Researcher: The binder covers a partly helical surface of a DUF3791 domain-containing protein from Prevotellaceae, where charged and hydrophobic side chains lie close together.

The target sequence is: MLRDSQLWMKIGRVCALLAERLDISPERAFDIFQNSKTCDLLHDERSLLYLMSDRYIVEDVVNEIALQA

The starting binder, a nanobody, is: DVQLVESGGGLVQPGGSLRLSCAASGRTLSTYIMGWFRQAPGKEREFVVAIDRSGKTYDAVSLEGRFTISRDNAKNTVYLQINSLRPEDTAVYYCASRQEDYPSSDYYDEPSVYWGQGTLVTVSS

Structure prediction before any mutation:
């Protein structure tokens, strides 16, 4: 429960930062994030990605999008 | 309790390859998540790759599959194979470990993460 809430709070912070980083609406940022491989890794604590800062995760998503372009 | 010692770092030319080792002592880590991270000068430590107890790997999306983790449970050792080395791969590489299985109750805090002291990889151009 605490671990789950900590993860959800981290996801909320990441999406807010992603919206700022890309200059888009929070709803669009959440759609981008939830469809990313970065999100899949972040939800799986076995990846250890959750150890990285919120801003690191944002840049990971940005880099992922750039690779898809 | 758990001690991790990385080795295999050194000076290499661009395009080369290296295999780093992480020897664990104090506990058998066959049921642990193991991972590799790196920290370049002036940058935040970054995630590279992890492997769970079943052998499933988790790769950083941005690193384009040039990094391969493996484990040898009989030797209590984890490896990082780095191919097509680039100058931006210059960093101190750290091994990390964490228990995979732990109680799901709120009673326990996050599992402890153990870190090695790192091994320096320098890619000169």
């Amino acid at each position: 429960m605490l671990r789950d809430s900590q993860l959800w709070m981290k996801i909320g912070r990441v999406c807010a930062l992603l919206a700022e980083r890309l200059d888009i609406s929070p709803e669009r940022a959440f759609d981008i994030f939830q469809n990313s491989k970065t999100c899949d890794l972040l939800h799986d604590e076995r990846s250890l990605l959750y150890l990285m800062s919120d801003r690191y995760i944002v840049e990971d998503v940005v880099n992922e999008i750039a690779l898809q372009a | 309790d758990v001690q991790l010692v990385e080795s295999g770092g050194g000076l290499v030319q661009p395009g080369g390859s290296l295999r780093l080792s992480c020897a664990a002592s104090g506990r058998t880590l066959s049921t642990y998540i193991m991972g590799w991270f790196r920290q370049a000068p002036g940058k935040e430590r970054e995630f590279v790759v992890a492997i769970d107890r079943s052998g499933k790997t988790y790769d950083a999306v941005s690193l384009e599959g040039r990094f391969t983790i493996s484990r040898d449970n009989a030797k209590n050792t984890v490896y990082l194979q780095i191919n097509s080395l680039r100058p931006e791969d210059t960093a101190v590489y750290y091994c990390a470990s964490r228990q995979e299985d732990y109680p799901s109750s709120d009673y326990y805090d996050e599992p402890s993460v153990y870190w090695g002291q790192g091994t320096l990889v320098t890619v000169s151009s």

How do they meet?

Modeller: All structures and binding effects here are computed predictions, not measurements. Numbering runs sequentially along each chain, without an antibody scheme. The binder's loops, CDR1 to CDR3, gather around target Arg46 and Leu48, while its framework covers target Met52 and Tyr56.

Researcher: The first candidate changes CDR3 Glu100 to Asp and Asp106 to Arg. Glu100 rests against target Arg46, and Asp106 has no steady partner. What happens?

Modeller: It ranks better and becomes the incumbent, the design that further changes build on. Asp100 still touches target Arg46, and binder Tyr102 joins it. Arg106 forms a salt bridge with target Asp4, as does binder Asp101 with target Arg3. Better charge matching probably helps, though neither change is isolated.

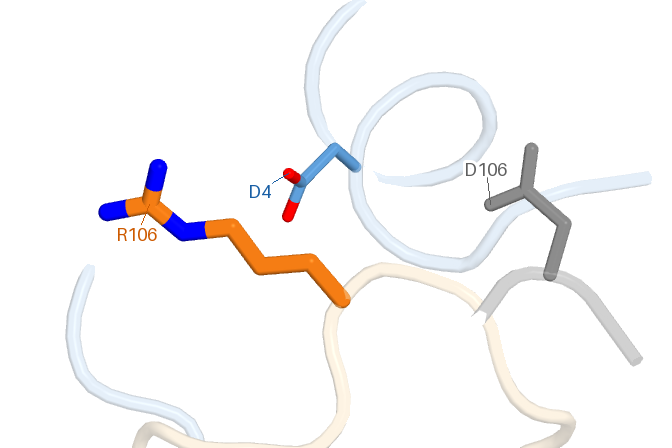
Asp106 to Arg beside target Asp4, with the old binder overlaid on the new pose, the old side chain gray, the new orange and the target blue. In every panel, a dashed line is a polar contact in that particular model; the text goes by what most predictions agree on, which may be fewer bonds.

Researcher: What about Ile33 to Tyr with Ser105 to Asn? Ile33, in CDR1, lies against target Arg46 and Leu48, while Ser105, in CDR3, grazes target Arg3.

Modeller: The calculation strongly disfavors the pair and finds no reliable binding arrangement. Tyrosine may be too bulky for the space isoleucine fills.

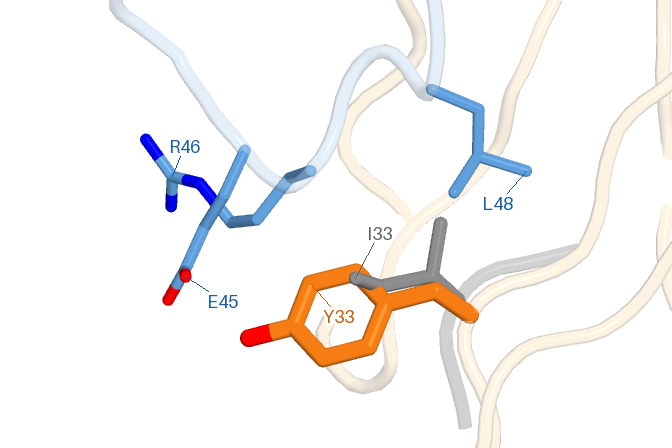
Ile33 to Tyr near target Glu45, Arg46 and Leu48.

Researcher: Consider Arg98 to Met and Tyr102 to Gly, both in CDR3. On the target, Arg98 pairs with Glu45, hydrogen-bonds to Tyr50, touches Leu48 and sits near the like-charged Arg3. Tyr102 meets target Arg46.

Modeller: That brings a large predicted loss, with the binder's placement uncertain. Methionine cannot make the salt bridge and glycine has no ring to pack, so either could contribute.

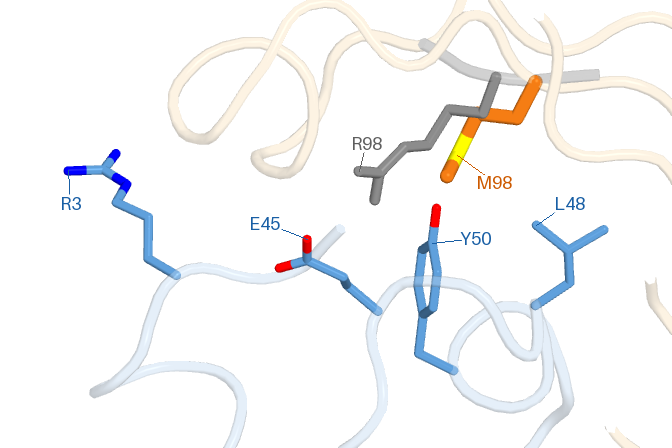
Arg98 to Met among target Arg3, Glu45, Leu48 and Tyr50.

Researcher: And Arg98 to Lys, opposite target Glu45, with Asp100 to Phe, against target Arg46?

Modeller: This ranks far worse, with no dependable pose. Lysine keeps the charge but may miss arginine's hydrogen-bond geometry, or the phenylalanine may crowd the loop.

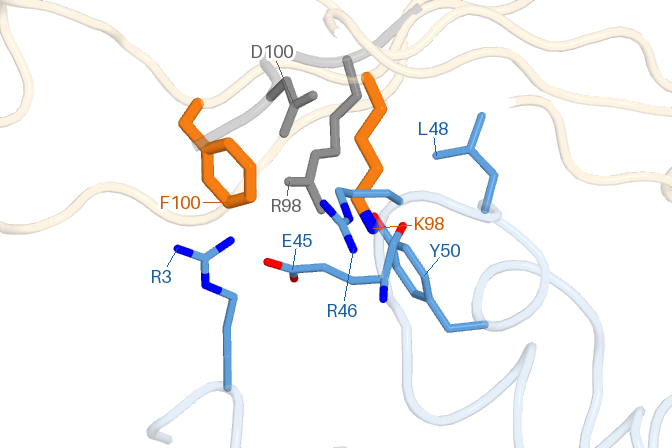
Arg98 to Lys and Asp100 to Phe, overlaid on the earlier pose near target Glu45, Arg46 and Tyr50.

Researcher: Further along CDR3, Asp109 skims target Arg3, while Glu110 touches target Arg3 and hydrogen-bonds to target Tyr50. How do Asp109 to Pro and Glu110 to Gly fare?

Modeller: Predicted binding is essentially unchanged, so the incumbent stays. Both new residues only brush target Arg3, and hydrogen bonds from binder Tyr58 to target Arg46 and binder Tyr108 to target Arg3 disappear. However, binder Arg106 and Tyr108 gain backbone hydrogen bonds to target Arg3 and Met1 respectively, and binder Tyr107 meets target Leu2. These plausibly offset the losses.

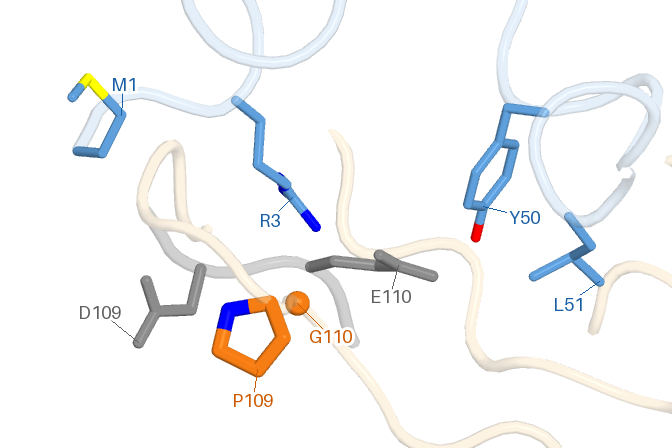
Asp109 to Pro and Glu110 to Gly near target Met1, Arg3 and Tyr50.

Researcher: Suppose Arg98 to Met, at the bridge to target Glu45, comes with Ser105 to Gly, at the fringe of target Arg3.

Modeller: Predicted binding is sharply reduced, and no clear complex emerges. The missing bridge is again a suspect, although glycine could also loosen the loop.

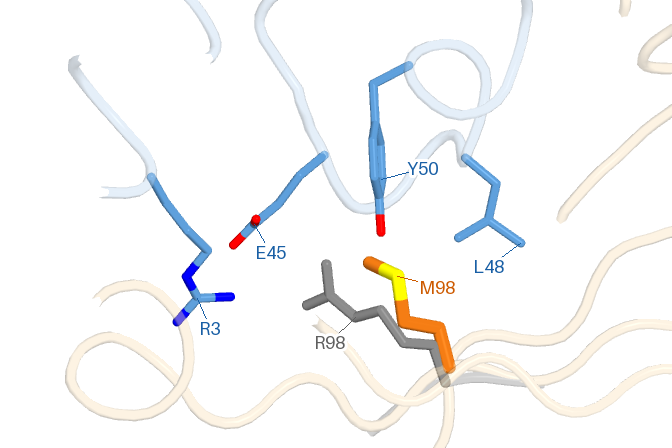
Arg98 to Met, overlaid on the earlier pose near target Glu45 and Tyr50.

Researcher: What of Ile33 to His, beside target Leu48, with Tyr58 to Leu? From CDR2, Tyr58 covers target Leu41, Asp44, Arg46 and Ser47, hydrogen-bonding to that arginine.

Modeller: The candidate is predicted to bind far more weakly and cannot be placed reliably. Leucine lacks tyrosine's broad ring and hydroxyl, and histidine may be too polar for its neighbor.

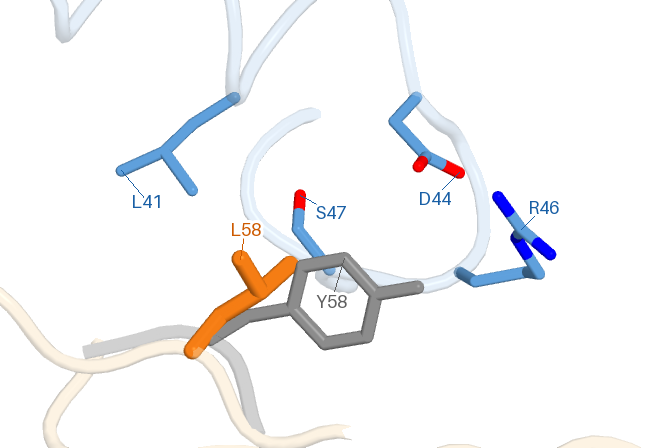
Tyr58 to Leu, overlaid on the earlier pose near target Leu41, Asp44, Arg46 and Ser47.

Researcher: Ala50, in CDR2, sits against target Ser47 and Leu48. How does Ala50 to Arg do alongside Arg98 to Lys, facing target Glu45?

Modeller: It ranks much worse, leaving the pose unresolved. A long, charged side chain may not fit where alanine sits, but the lysine could share the blame.

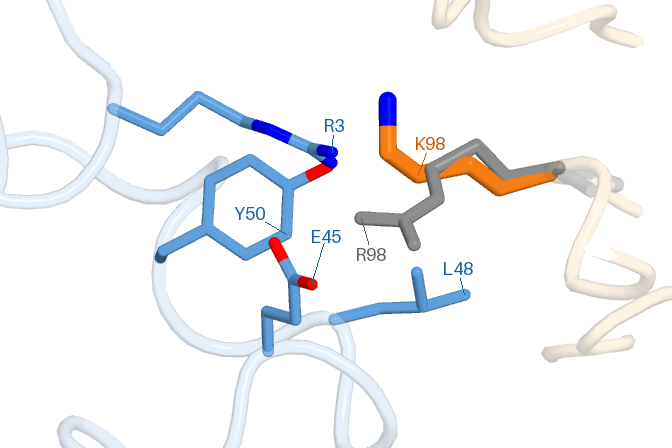
Arg98 to Lys, overlaid on the earlier pose near target Glu45, Leu48 and Tyr50.

Researcher: Take Ile33 to Tyr with Tyr102 to Leu. Both original residues touch target Arg46.

Modeller: The predicted loss is large, with no trustworthy contacts to inspect. Reshaping two neighbors of that arginine may spoil the fit around it.

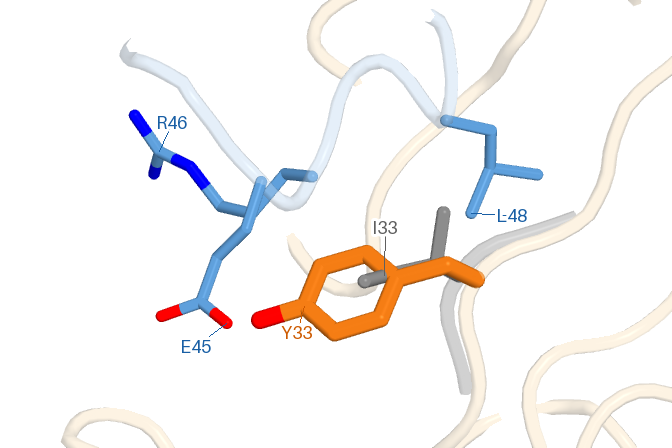
Ile33 to Tyr beside target Glu45, Arg46 and Leu48.

Researcher: And Asp52 to Tyr with Glu110 to Thr? Asp52, in CDR2, forms a salt bridge with target Arg46, and Glu110 meets target Arg3 and Tyr50.

Modeller: They are heavily disfavored by the calculation. The binder sits differently, with Tyr52 against target Phe30, Gln34, Cys39 and His43, hydrogen-bonding to the histidine, and Thr110 just reaching target Met9. Losing the bridge may help dislodge the original arrangement.

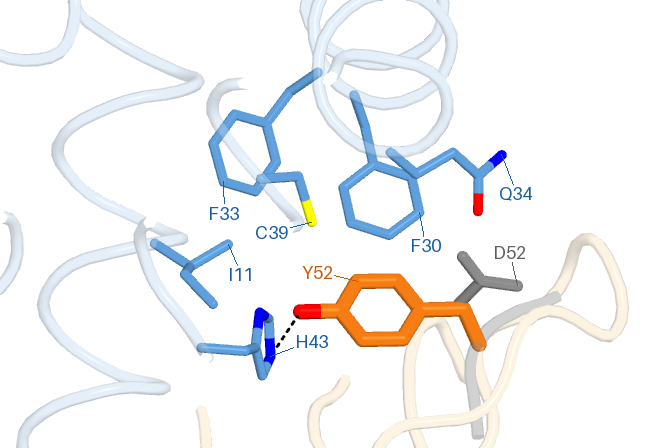
Asp52 to Tyr near target Phe30, Gln34, Cys39 and His43, with the old binder overlaid on the new pose.

Researcher: What follows from Asp101 to His, at CDR3's bridge to target Arg3, and Glu110 to Tyr, at the hydrogen bond to target Tyr50?

Modeller: Predicted binding is greatly reduced, and the pose shifts. Tyr110 lies against target Arg3, Glu45 and Tyr50, and binder Phe37 reaches target Leu51. But His101 has no stable partner, and binder Asp100 and Tyr102 leave target Arg46. The added packing apparently cannot repay those losses.

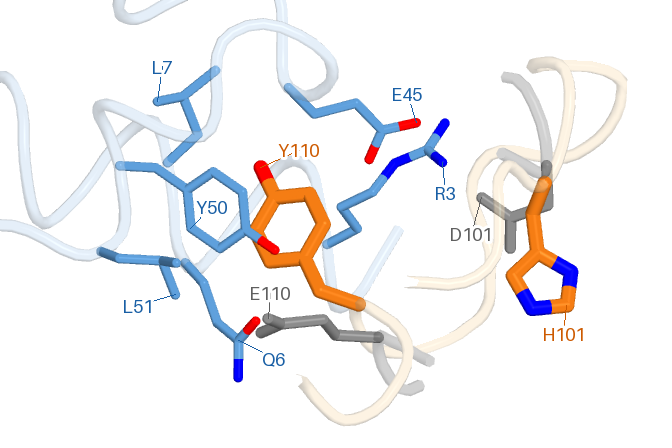
Asp101 to His and Glu110 to Tyr near target Arg3, Glu45 and Tyr50.

Researcher: How about the same Glu110 to Tyr, beside target Tyr50, with Asp52 to Ser, opposite target Arg46?

Modeller: That ranks far worse and yields no convincing pose. Serine cannot balance the arginine's charge, a plausible cause that remains entangled with the tyrosine's effect.

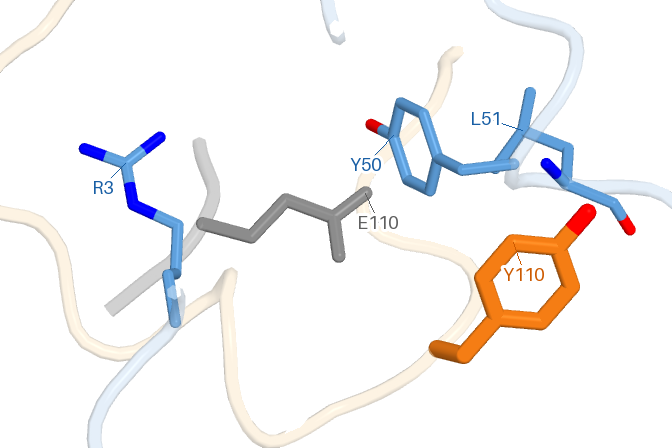
Glu110 to Tyr, overlaid on the earlier pose near target Arg3, Tyr50 and Leu51.

Researcher: Gly35, in CDR1, lightly touches target Leu48, and Tyr108, in CDR3, has a backbone hydrogen bond with target Arg3. What do Gly35 to Phe and Tyr108 to Glu do?

Modeller: They give a steep predicted loss and an uncertain structure. There may be no room for a ring at the glycine's position.

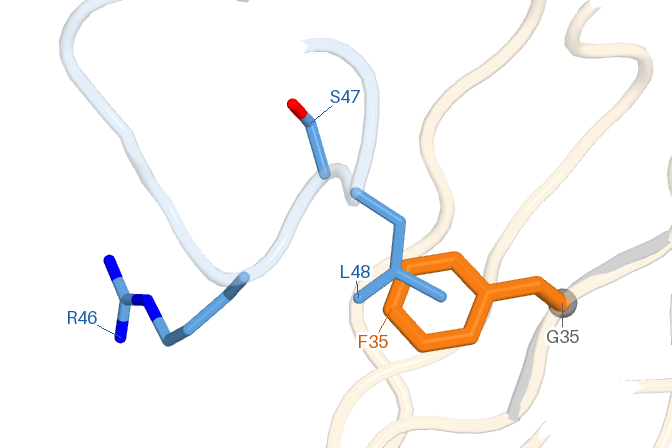
Gly35 to Phe, overlaid on the earlier pose near target Arg46, Ser47 and Leu48.

Researcher: Consider Ala50 to Thr, against target Ser47 and Leu48, with Arg106 to Lys, at the bridge to target Asp4.

Modeller: This candidate is predicted to bind more tightly and becomes the incumbent. Thr50 keeps alanine's contacts and hydrogen-bonds to the backbone of target Arg46 and Ser47. Lys106 touches target Asp4 without the bridge, and binder Phe47 trades packing against target Ser47 for target Tyr56. Threonine's compact, hydroxyl-bearing side chain is the likelier contributor, though the changes arrive together.

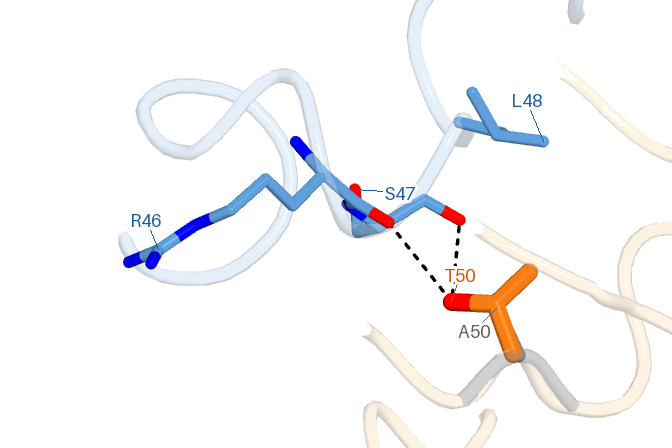
Ala50 to Thr beside target Arg46, Ser47 and Leu48.

Researcher: And Glu110 to Arg with Val113 to Phe, both in CDR3? Glu110 rests on target Arg3 and Tyr50, and Val113 on target Leu51.

Modeller: The pair ranks far worse. Phe113 keeps valine's contact, but Arg110 finds no lasting partner. Binder Tyr107 reaches target Arg3, while binder Asp101 loses its bridge there and binder Tyr102 leaves target Arg46. Repulsion between Arg110 and target Arg3 may rearrange the loop.

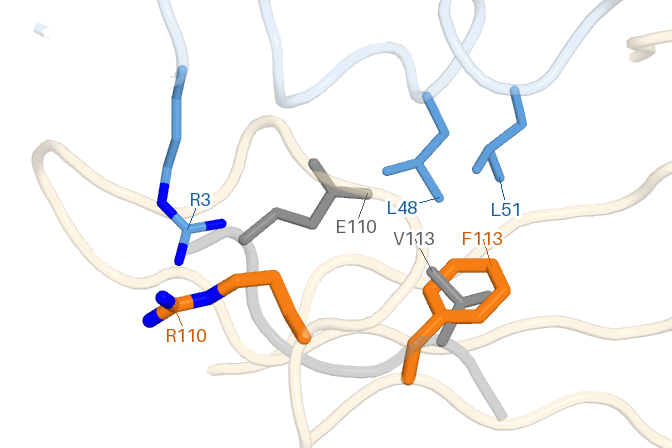
Glu110 to Arg and Val113 to Phe near target Arg3, Leu48 and Leu51, with the old binder overlaid on the new pose.

Researcher: What about Lys106 to Asp, against target Asp4, with Glu110 to Gly, against target Arg3 and Tyr50?

Modeller: Predicted binding is reduced. Asp106 only grazes target Arg3, and Gly110 has no steady contact. Binder Tyr58 loses its hydrogen bond to target Arg46, and binder Asp101 its bridge to target Arg3. Repulsion from target Asp4 is plausible, but the glycine is not cleared, since its earlier neutral result includes Pro109.

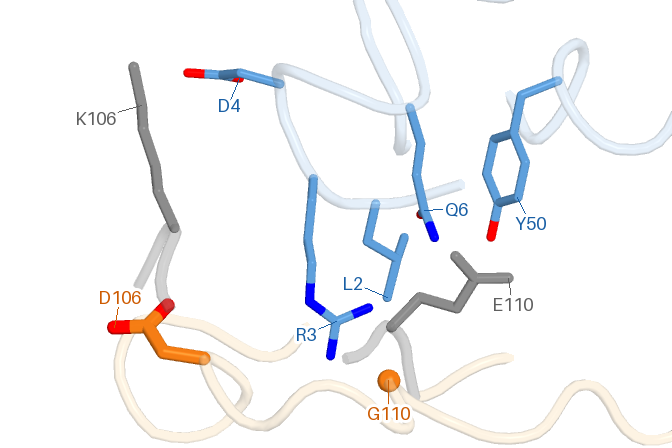
Lys106 to Asp and Glu110 to Gly near target Arg3, Asp4 and Tyr50.

Researcher: Which design is best overall?

Modeller: The incumbent, carrying Ala50 to Thr, Glu100 to Asp and Asp106 to Lys. It ranks far better than the start, and its interface is confidently predicted.

Its sequence is: DVQLVESGGGLVQPGGSLRLSCAASGRTLSTYIMGWFRQAPGKEREFVVTIDRSGKTYDAVSLEGRFTISRDNAKNTVYLQINSLRPEDTAVYYCASRQDDYPSSKYYDEPSVYWGQGTLVTVSS

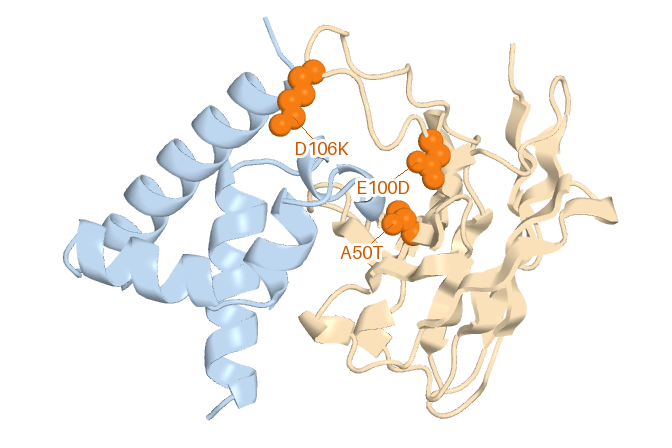
The final complex, with the target pale blue, the binder pale orange and side chains that differ from the start as orange spheres.

Researcher: What does this target want from a binder?

Modeller: The predictions favor surrounding target Arg46 and Leu48 with aliphatic Ile33, small polar Thr50, acidic Asp52 and Asp100, and aromatic Tyr58 and Tyr102. They also favor matched charges in CDR3: Arg98 for target Glu45, Asp101 for target Arg3, and a basic residue at 106 for target Asp4. Framework Phe37 and Phe47 cover the hydrophobic patch around target Met52, though no candidate varies them.

Candidates are disfavored when they put bulk at binder position 33, 35 or 50, replace Asp52, Arg98 or Asp101, or introduce Asp106 or Arg110. Because every change comes paired with another, each of these single-position preferences remains an inference.